The target is a YtzH-like protein from Bacillaceae: MTLTTNHLLTLLQDILHEQSSELQADVSEYQQIKRLVKTMMANNSISNETLLQLLPEIYNYGRLGENAQNMEELIHSNKDNIEQWLHAIDETTLQ

The starting binder is a nanobody, numbered sequentially along its chain, as is the target: QVQLVESGGGLVQSGDSLRLSCTASGRAVEDLVVGWYRQAPGKRRELVADIFPGDRTFYADSVKGRFTISRDNTKDTVYLQMNSLKPEDTAVYYCNAYDFPLFRDYWGKGTQVTVSS

The predicted pose of the binder on its target:
């Protein structure tokens, strides 16, 4: 199955937005964040330089969340980062 | 279909080095994201290191500066060089390959690394 870059970014955006809004997550959401970002990093599909530089941070967030003992605390401590990532995703998908 | 065979595990003493190998068949390793995960008894499997197409790498904080992931495309093999081993590094180490066009993970059977004090 081949997904477009905008489809991958929309899925990522949906997960991050929901986590930030509800301060709740589960392991499968972090696994999906890792997988989406891993795919976009591996296939070099992101040309927006701001988002490209943020992908490693988002990947690391997924890695940490997958093994977090307190996901609410992780989301809370990353709220500003998540807003930055969401903004960069919006810039990329709105072009 | 990707198959992965790990080797190089063993019993060593604190401060020693080991080199793990993961040989892939079915796809060229240069087209995959290949990583090493480890699982200690009673713990969840954790990512140790990844290598991406184009040679970008990521490491868990607990291993940075001690472990190095690398790839030999001519042998379809990914290595994990583990230096300054600690008892905390004791785990079964698993090779993972991610085939990103197919969104599919493949796993090896694992190789045991045991570090005694």
């Amino acid at each position: 199955m081949t997904l477009t870059t905008n489809h991958l970014l929309t899925l990522l955006q949906d997960i991050l937005h929901e986590q930030s809004s509800e301060l709740q997550a589960d392991v499968s959401e972090y696994q999906q964040i890792k997988r989406l970002v891993k795919t976009m990093m591996a296939n070099n599909s992101i040309s927006n330089e701001t988002l490209l530089q943020l992908l490693p941070e988002i990947y690391n967030y997924g890695r940490l969340g997958e093994n977090a003992q307190n996901m609410e605390e992780l989301i809370h401590s990353n709220k500003d980062n998540i807003e930055q990532w969401l903004h960069a995703i919006d810039e990329t998908t709105l072009q | 279909q990707v198959q992965l065979v790990e080797s190089g595990g063993g019993l060593v003493q604190s401060g020693d080095s080991l080199r793990l190998s993961c040989t892939a068949s079915g796809r060229a390793v240069e087209d995959l994201v290949v990583g090493w995960y480890r699982q200690a008894p009673g713990k969840r499997r954790e990512l140790v290191a990844d290598i991406f197409p184009g040679d970008r790498t990521f490491y868990a904080d607990s291993v940075k500066g001690r472990f190095t992931i690398s790839r030999d495309n001519t042998k379809d093999t990914v290595y994990l060089q583990m230096n300054s081993l600690k008892p905390e590094d004791t785990a079964v180490y698993y090779c993972n390959a991610y085939d990103f066009p197919l969104f599919r993970d493949y796993w090896g059977k694992g190789t045991q690394v045991t570090v005694s004090s």

All structures and binding changes described here are computed predictions, not experimental observations.

What does F52K, in the binder's CDR2, do to the starting design? Its predicted effect is negative. F52 lies against the target's K38, M41, A42 and Y59, whereas the lysine variant docks differently, with K52 against target E57. A flexible, charged side chain is probably a poor substitute for a ring on this largely nonpolar patch. The starting design remains the incumbent, the best so far.

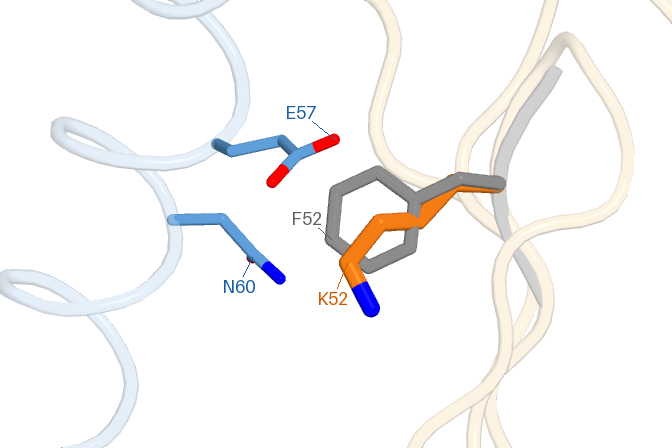
F52K near target E57 and N60, with the old binder laid onto the new pose, the old side chain gray, the new one orange and target residues blue. Only one of the repeated predictions is pictured each time, with dashes for its possible hydrogen bonds; some don't hold up in repeat predictions, and the text doesn't count them.

How does F58Y+Y98W fare? The calculation disfavors it. In CDR3, W98 keeps the tyrosine's packing against target R35 and K38 and its hydrogen bond to T39. In CDR2, Y58 stays on target Y59 but leaves M41 and P56 to touch and hydrogen-bond with R63. Giving up that nonpolar contact may be the cost, though either swap could be responsible.

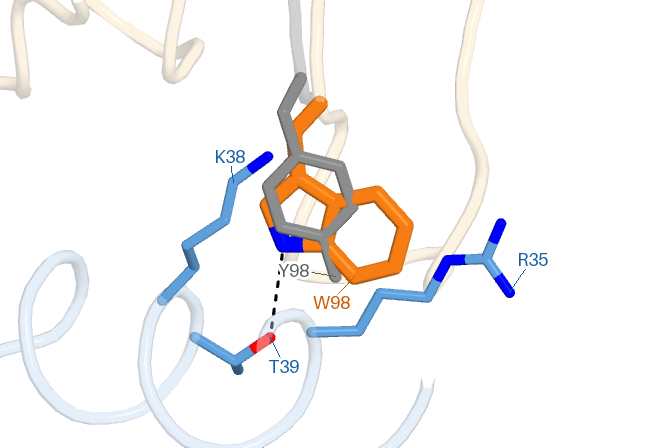
Y98W with target R35, K38 and T39.

What follows from V33P+F52W? The predicted effect is strongly negative. V33 in CDR1 and F52 both rest on target K38 in the incumbent, but the variant cannot be placed reliably. Proline may distort the backbone, or tryptophan may be too large for the space.

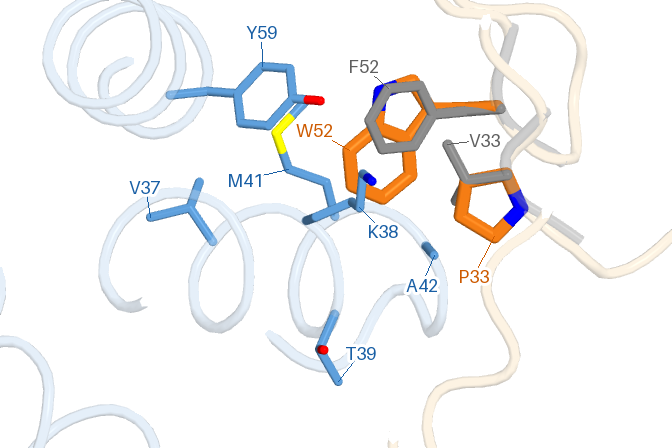
V33P+F52W laid onto the earlier pose, with target V37, K38, T39, M41, A42 and Y59.

What about Y98D? It is heavily disfavored by the calculation, and no dependable pose emerges. An acid might seem suited to the target's R35 and K38, but Y98 packs along those side chains while hydrogen-bonding to T39. Aspartate probably lacks both the surface and the reach to do this.

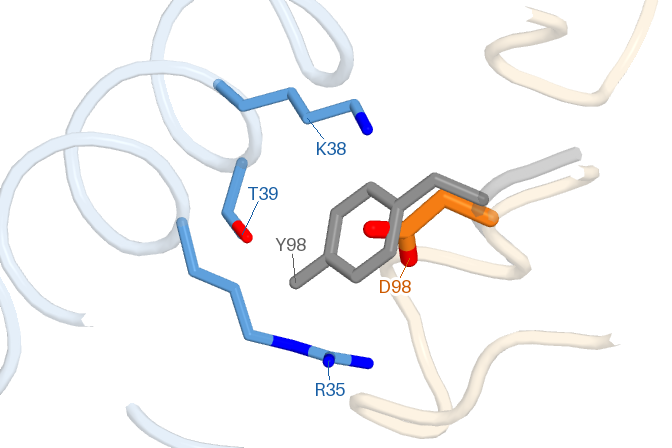
Y98D beside target R35, K38 and T39.

How does F52Y+P101Y compare with the incumbent? The calculation strongly disfavors the pair, leaving its binding mode uncertain. P101 in CDR3 has no steady target contact to lose, while F52 sits among target K38, M41, A42 and Y59. Burying a hydroxyl there could be costly, but this variant does not separate the swaps.

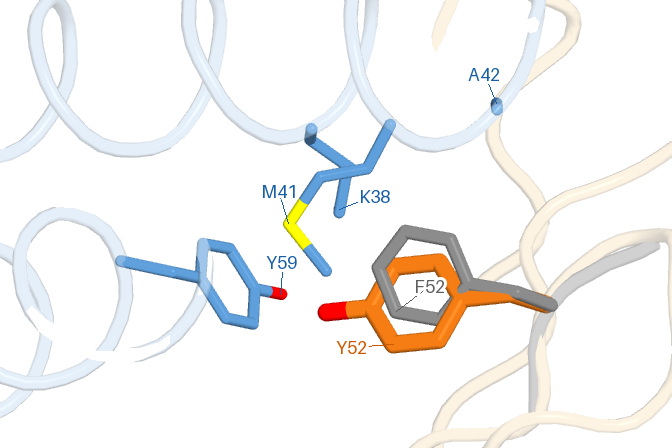
F52Y laid onto the earlier pose, with target K38, M41, A42 and Y59.

What happens with V33D+N96W? The predicted effect is large and negative. V33 packs against target K38, which N96 in CDR3 only grazes, and the variant has no trustworthy pose. A partly buried charge or a crowding tryptophan could each explain the result.

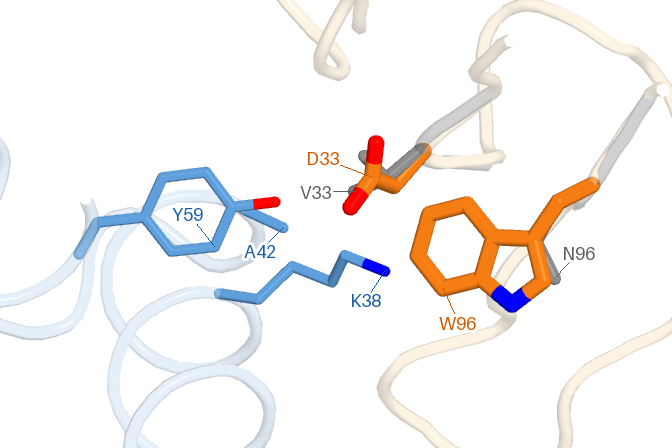
V33D+N96W laid onto the earlier pose, with target K38, A42 and Y59.

Does P53S change anything? It is disfavored by the calculation. P53 only brushes target A42, yet the serine variant has no well-defined placement. So little contact hardly explains the loss; proline's rigidity may help CDR2 hold the neighboring F52 in place.

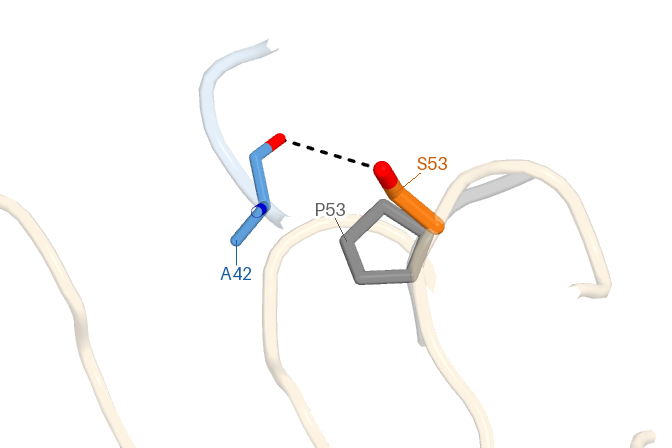
P53S next to target A42.

What does the extra carbon of V33I do? Its predicted effect is negative. I33 keeps the contact with target K38 and also reaches A42, but the binder's Y98 loses its packing on target R35. The larger side chain may nudge the interface out of its fit.

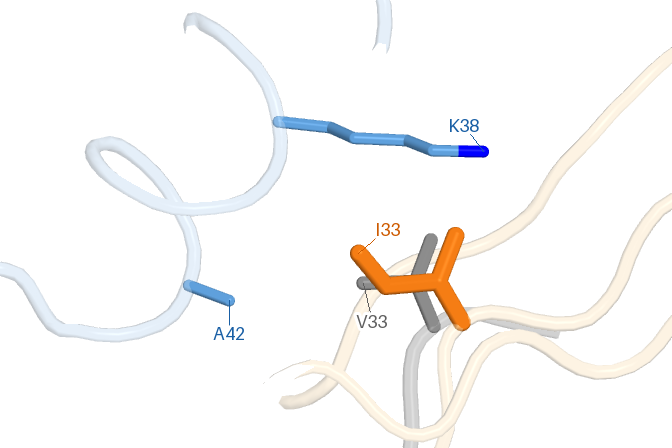
V33I with target K38 and A42.

How does the binder respond to F100G in CDR3? The calculation favors this swap, and the variant becomes the incumbent. F100 packs against target T39, A42 and N43, which glycine merely skims. The binder's R56 moves from target M41 to P56, while its F52 and F103 lose contact with target A42 and R35, respectively. These changes do not explain the gain. Perhaps the ring fits this rather polar surface poorly, or glycine lets the loop relax.

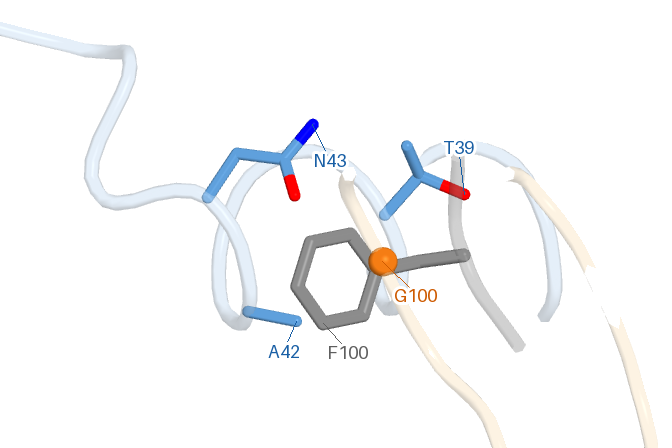
F100G with target T39, A42 and N43.

What comes of A28S in CDR1? The predicted effect is essentially neutral, so the swap is not kept. Neither alanine nor serine makes lasting contact with the target, which is consistent with an added hydroxyl mattering little.

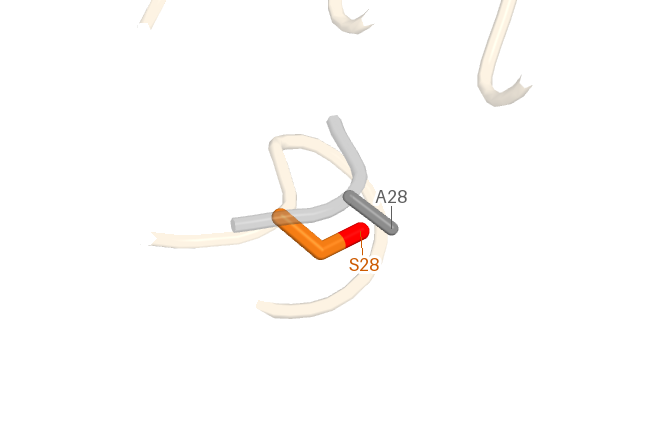
A28S, with no target residue close enough to draw.

Where does F58V+Y98F lead? It is strongly disfavored by the calculation and yields no reliable pose. In the incumbent, F58 spans target M41, P56, Y59 and N60, and Y98 hydrogen-bonds to target T39. Valine offers much less surface and phenylalanine has no hydroxyl, so both swaps may weaken an anchor.

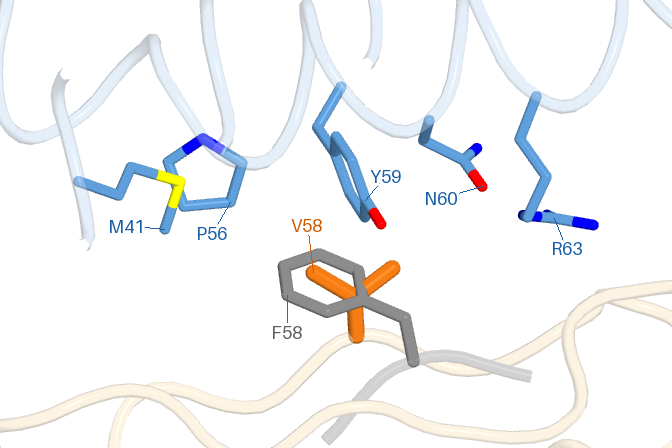
F58V with target M41, P56, Y59, N60 and R63.

What is the result of R56I+P101Y? The predicted effect is positive, and both swaps are carried forward. In CDR2, I56 rests on target M41, where arginine had leaned on P56. Y101 turns proline's glancing touch on target N43 into packing and a hydrogen bond to that residue's backbone. The backbone of the binder's Y59 also gains a hydrogen bond to target R63, as framework L47 leaves it. Either swap could drive the gain. Since P101Y is tolerated here, F52Y looks the likelier problem in their earlier pairing, although the background differs.

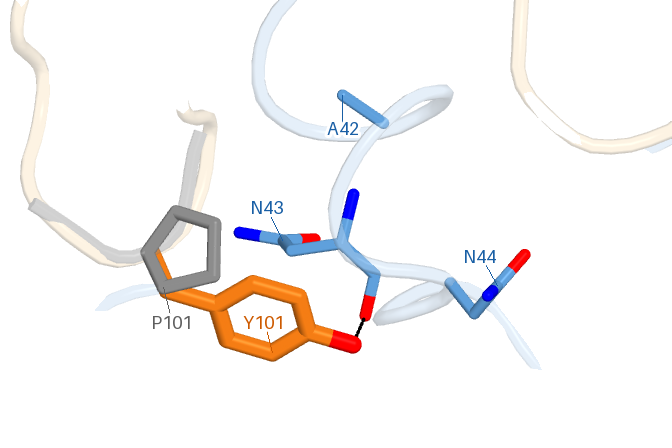
P101Y with target A42, N43 and N44.

What does F103Q do in CDR3? It is favored by the calculation and joins the incumbent. F103 packs only on target T39. Glutamine keeps that contact, adds target T2 and hydrogen-bonds to the backbone of target L3, while its own backbone bonds to target R35. The binder's Y101 stops packing on target N43 and now bonds to it through its own backbone instead. An amide probably suits the exposed backbone near the target's N-terminus better than a nonpolar ring does.

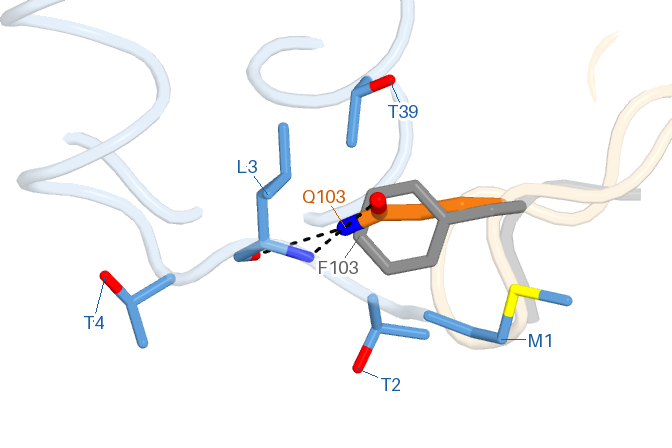
F103Q with target M1, T2, L3, T4 and T39.

How does Y98F fare as a single swap? The predicted effect is negative. The ring still lies against target R35 and K38, but both the packing and the hydrogen bond with T39 disappear. The binder's Q103 rearranges too, gaining hydrogen bonds to target R35 and T39 while losing its bond to L3 and its packing on T2 and T39. The tyrosine hydroxyl thus appears to help position this part of CDR3.

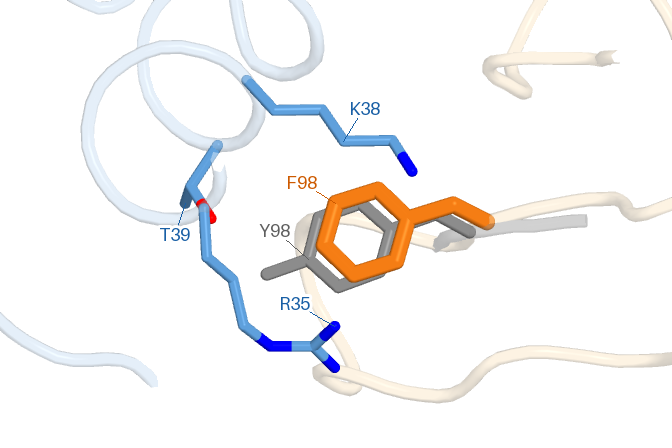
Y98F with target R35, K38 and T39.

What about V33L? The calculation disfavors it. In this incumbent V33 touches target K38 and A42, and leucine retains only K38. Elsewhere, binder D105 gains a salt bridge with target K38, and binder Y101 returns to its earlier hold on target N43, evidently without compensating. Together with V33I, this suggests a site sized for valine.

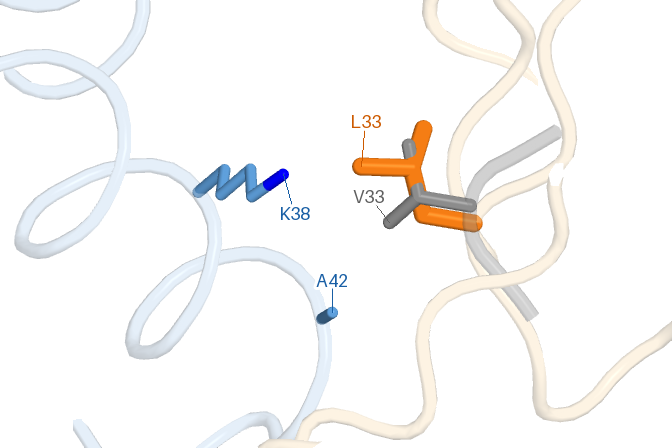
V33L beside target K38 and A42.

What effect does D55G+L102T have? The predicted effect is positive, making this variant the incumbent. Position 55 in CDR2 has no stable target contact before or after, and position 102 in CDR3 only grazes target T2 either way, so direct contacts offer no explanation. Nearby, binder I56 gains packing on target P56, and binder Y101 trades its own backbone's bond with target N43 for packing and a bond to the N43 backbone. One or both swaps may act through loop shape.

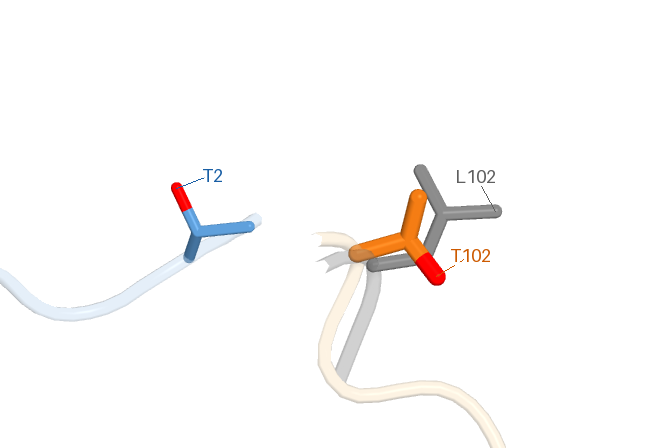
L102T near target T2.

How does V33W+F52L turn out? It is heavily disfavored by the calculation. W33 extends from target K38 to M41 and Y59, taking over the patch that F52 held, while L52 scarcely reaches target Y59. The binder's framework gains contacts with target K34, R63 and N67, but its I56, F58 and Y98 lose their packing on target P56, M41 and T39, respectively. Covering the same patch from another position seems to displace the surrounding anchors.

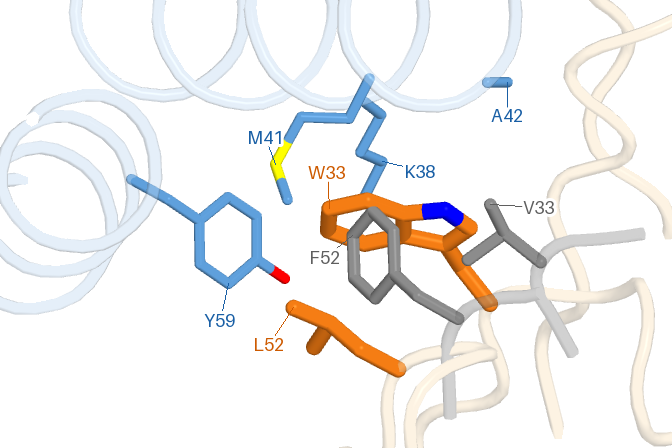
V33W+F52L with target K38, M41, A42 and Y59.

The best design overall, strongly favored by the calculation over the start, carries D55G+R56I+F100G+P101Y+L102T+F103Q: QVQLVESGGGLVQSGDSLRLSCTASGRAVEDLVVGWYRQAPGKRRELVADIFPGGITFYADSVKGRFTISRDNTKDTVYLQMNSLKPEDTAVYYCNAYDGYTQRDYWGKGTQVTVSS

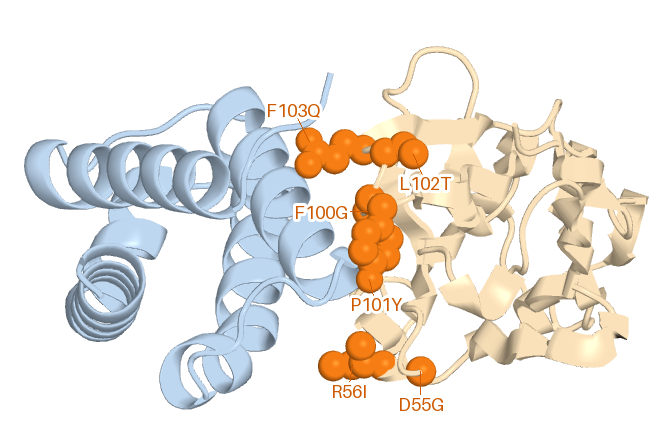
The final complex, with the target pale blue, the binder pale orange and the side chains that differ from the start as orange spheres.

Against this target, the predictions favor a binder with a closely fitted aromatic core. Phenylalanine at binder position 52 covers target K38, M41 and Y59, and another at 58 covers target M41, P56, Y59 and R63, although 58 is only ever changed alongside 98. Tyrosine at binder position 98 supplies both a ring for target R35 and K38 and a hydroxyl for T39. A compact valine at 33 and a proline at 53 appear to support this core. Around it, the modelled complex has binder D50 hydrogen-bonded to target Y59, and salt bridges from binder R44 and D105 to target E66 and R35.

In CDR3, the calculation prefers glycine to phenylalanine at 100, and a hydrogen-bonding glutamine at 103 facing the target's N-terminus. Binder I56 and Y101, which meet target P56 and N43, are favored as a pair, as are G55 and T102. The predictions argue against enlarging position 33, putting lysine at 52 or aspartate at 98, and removing the hydroxyl of Y98.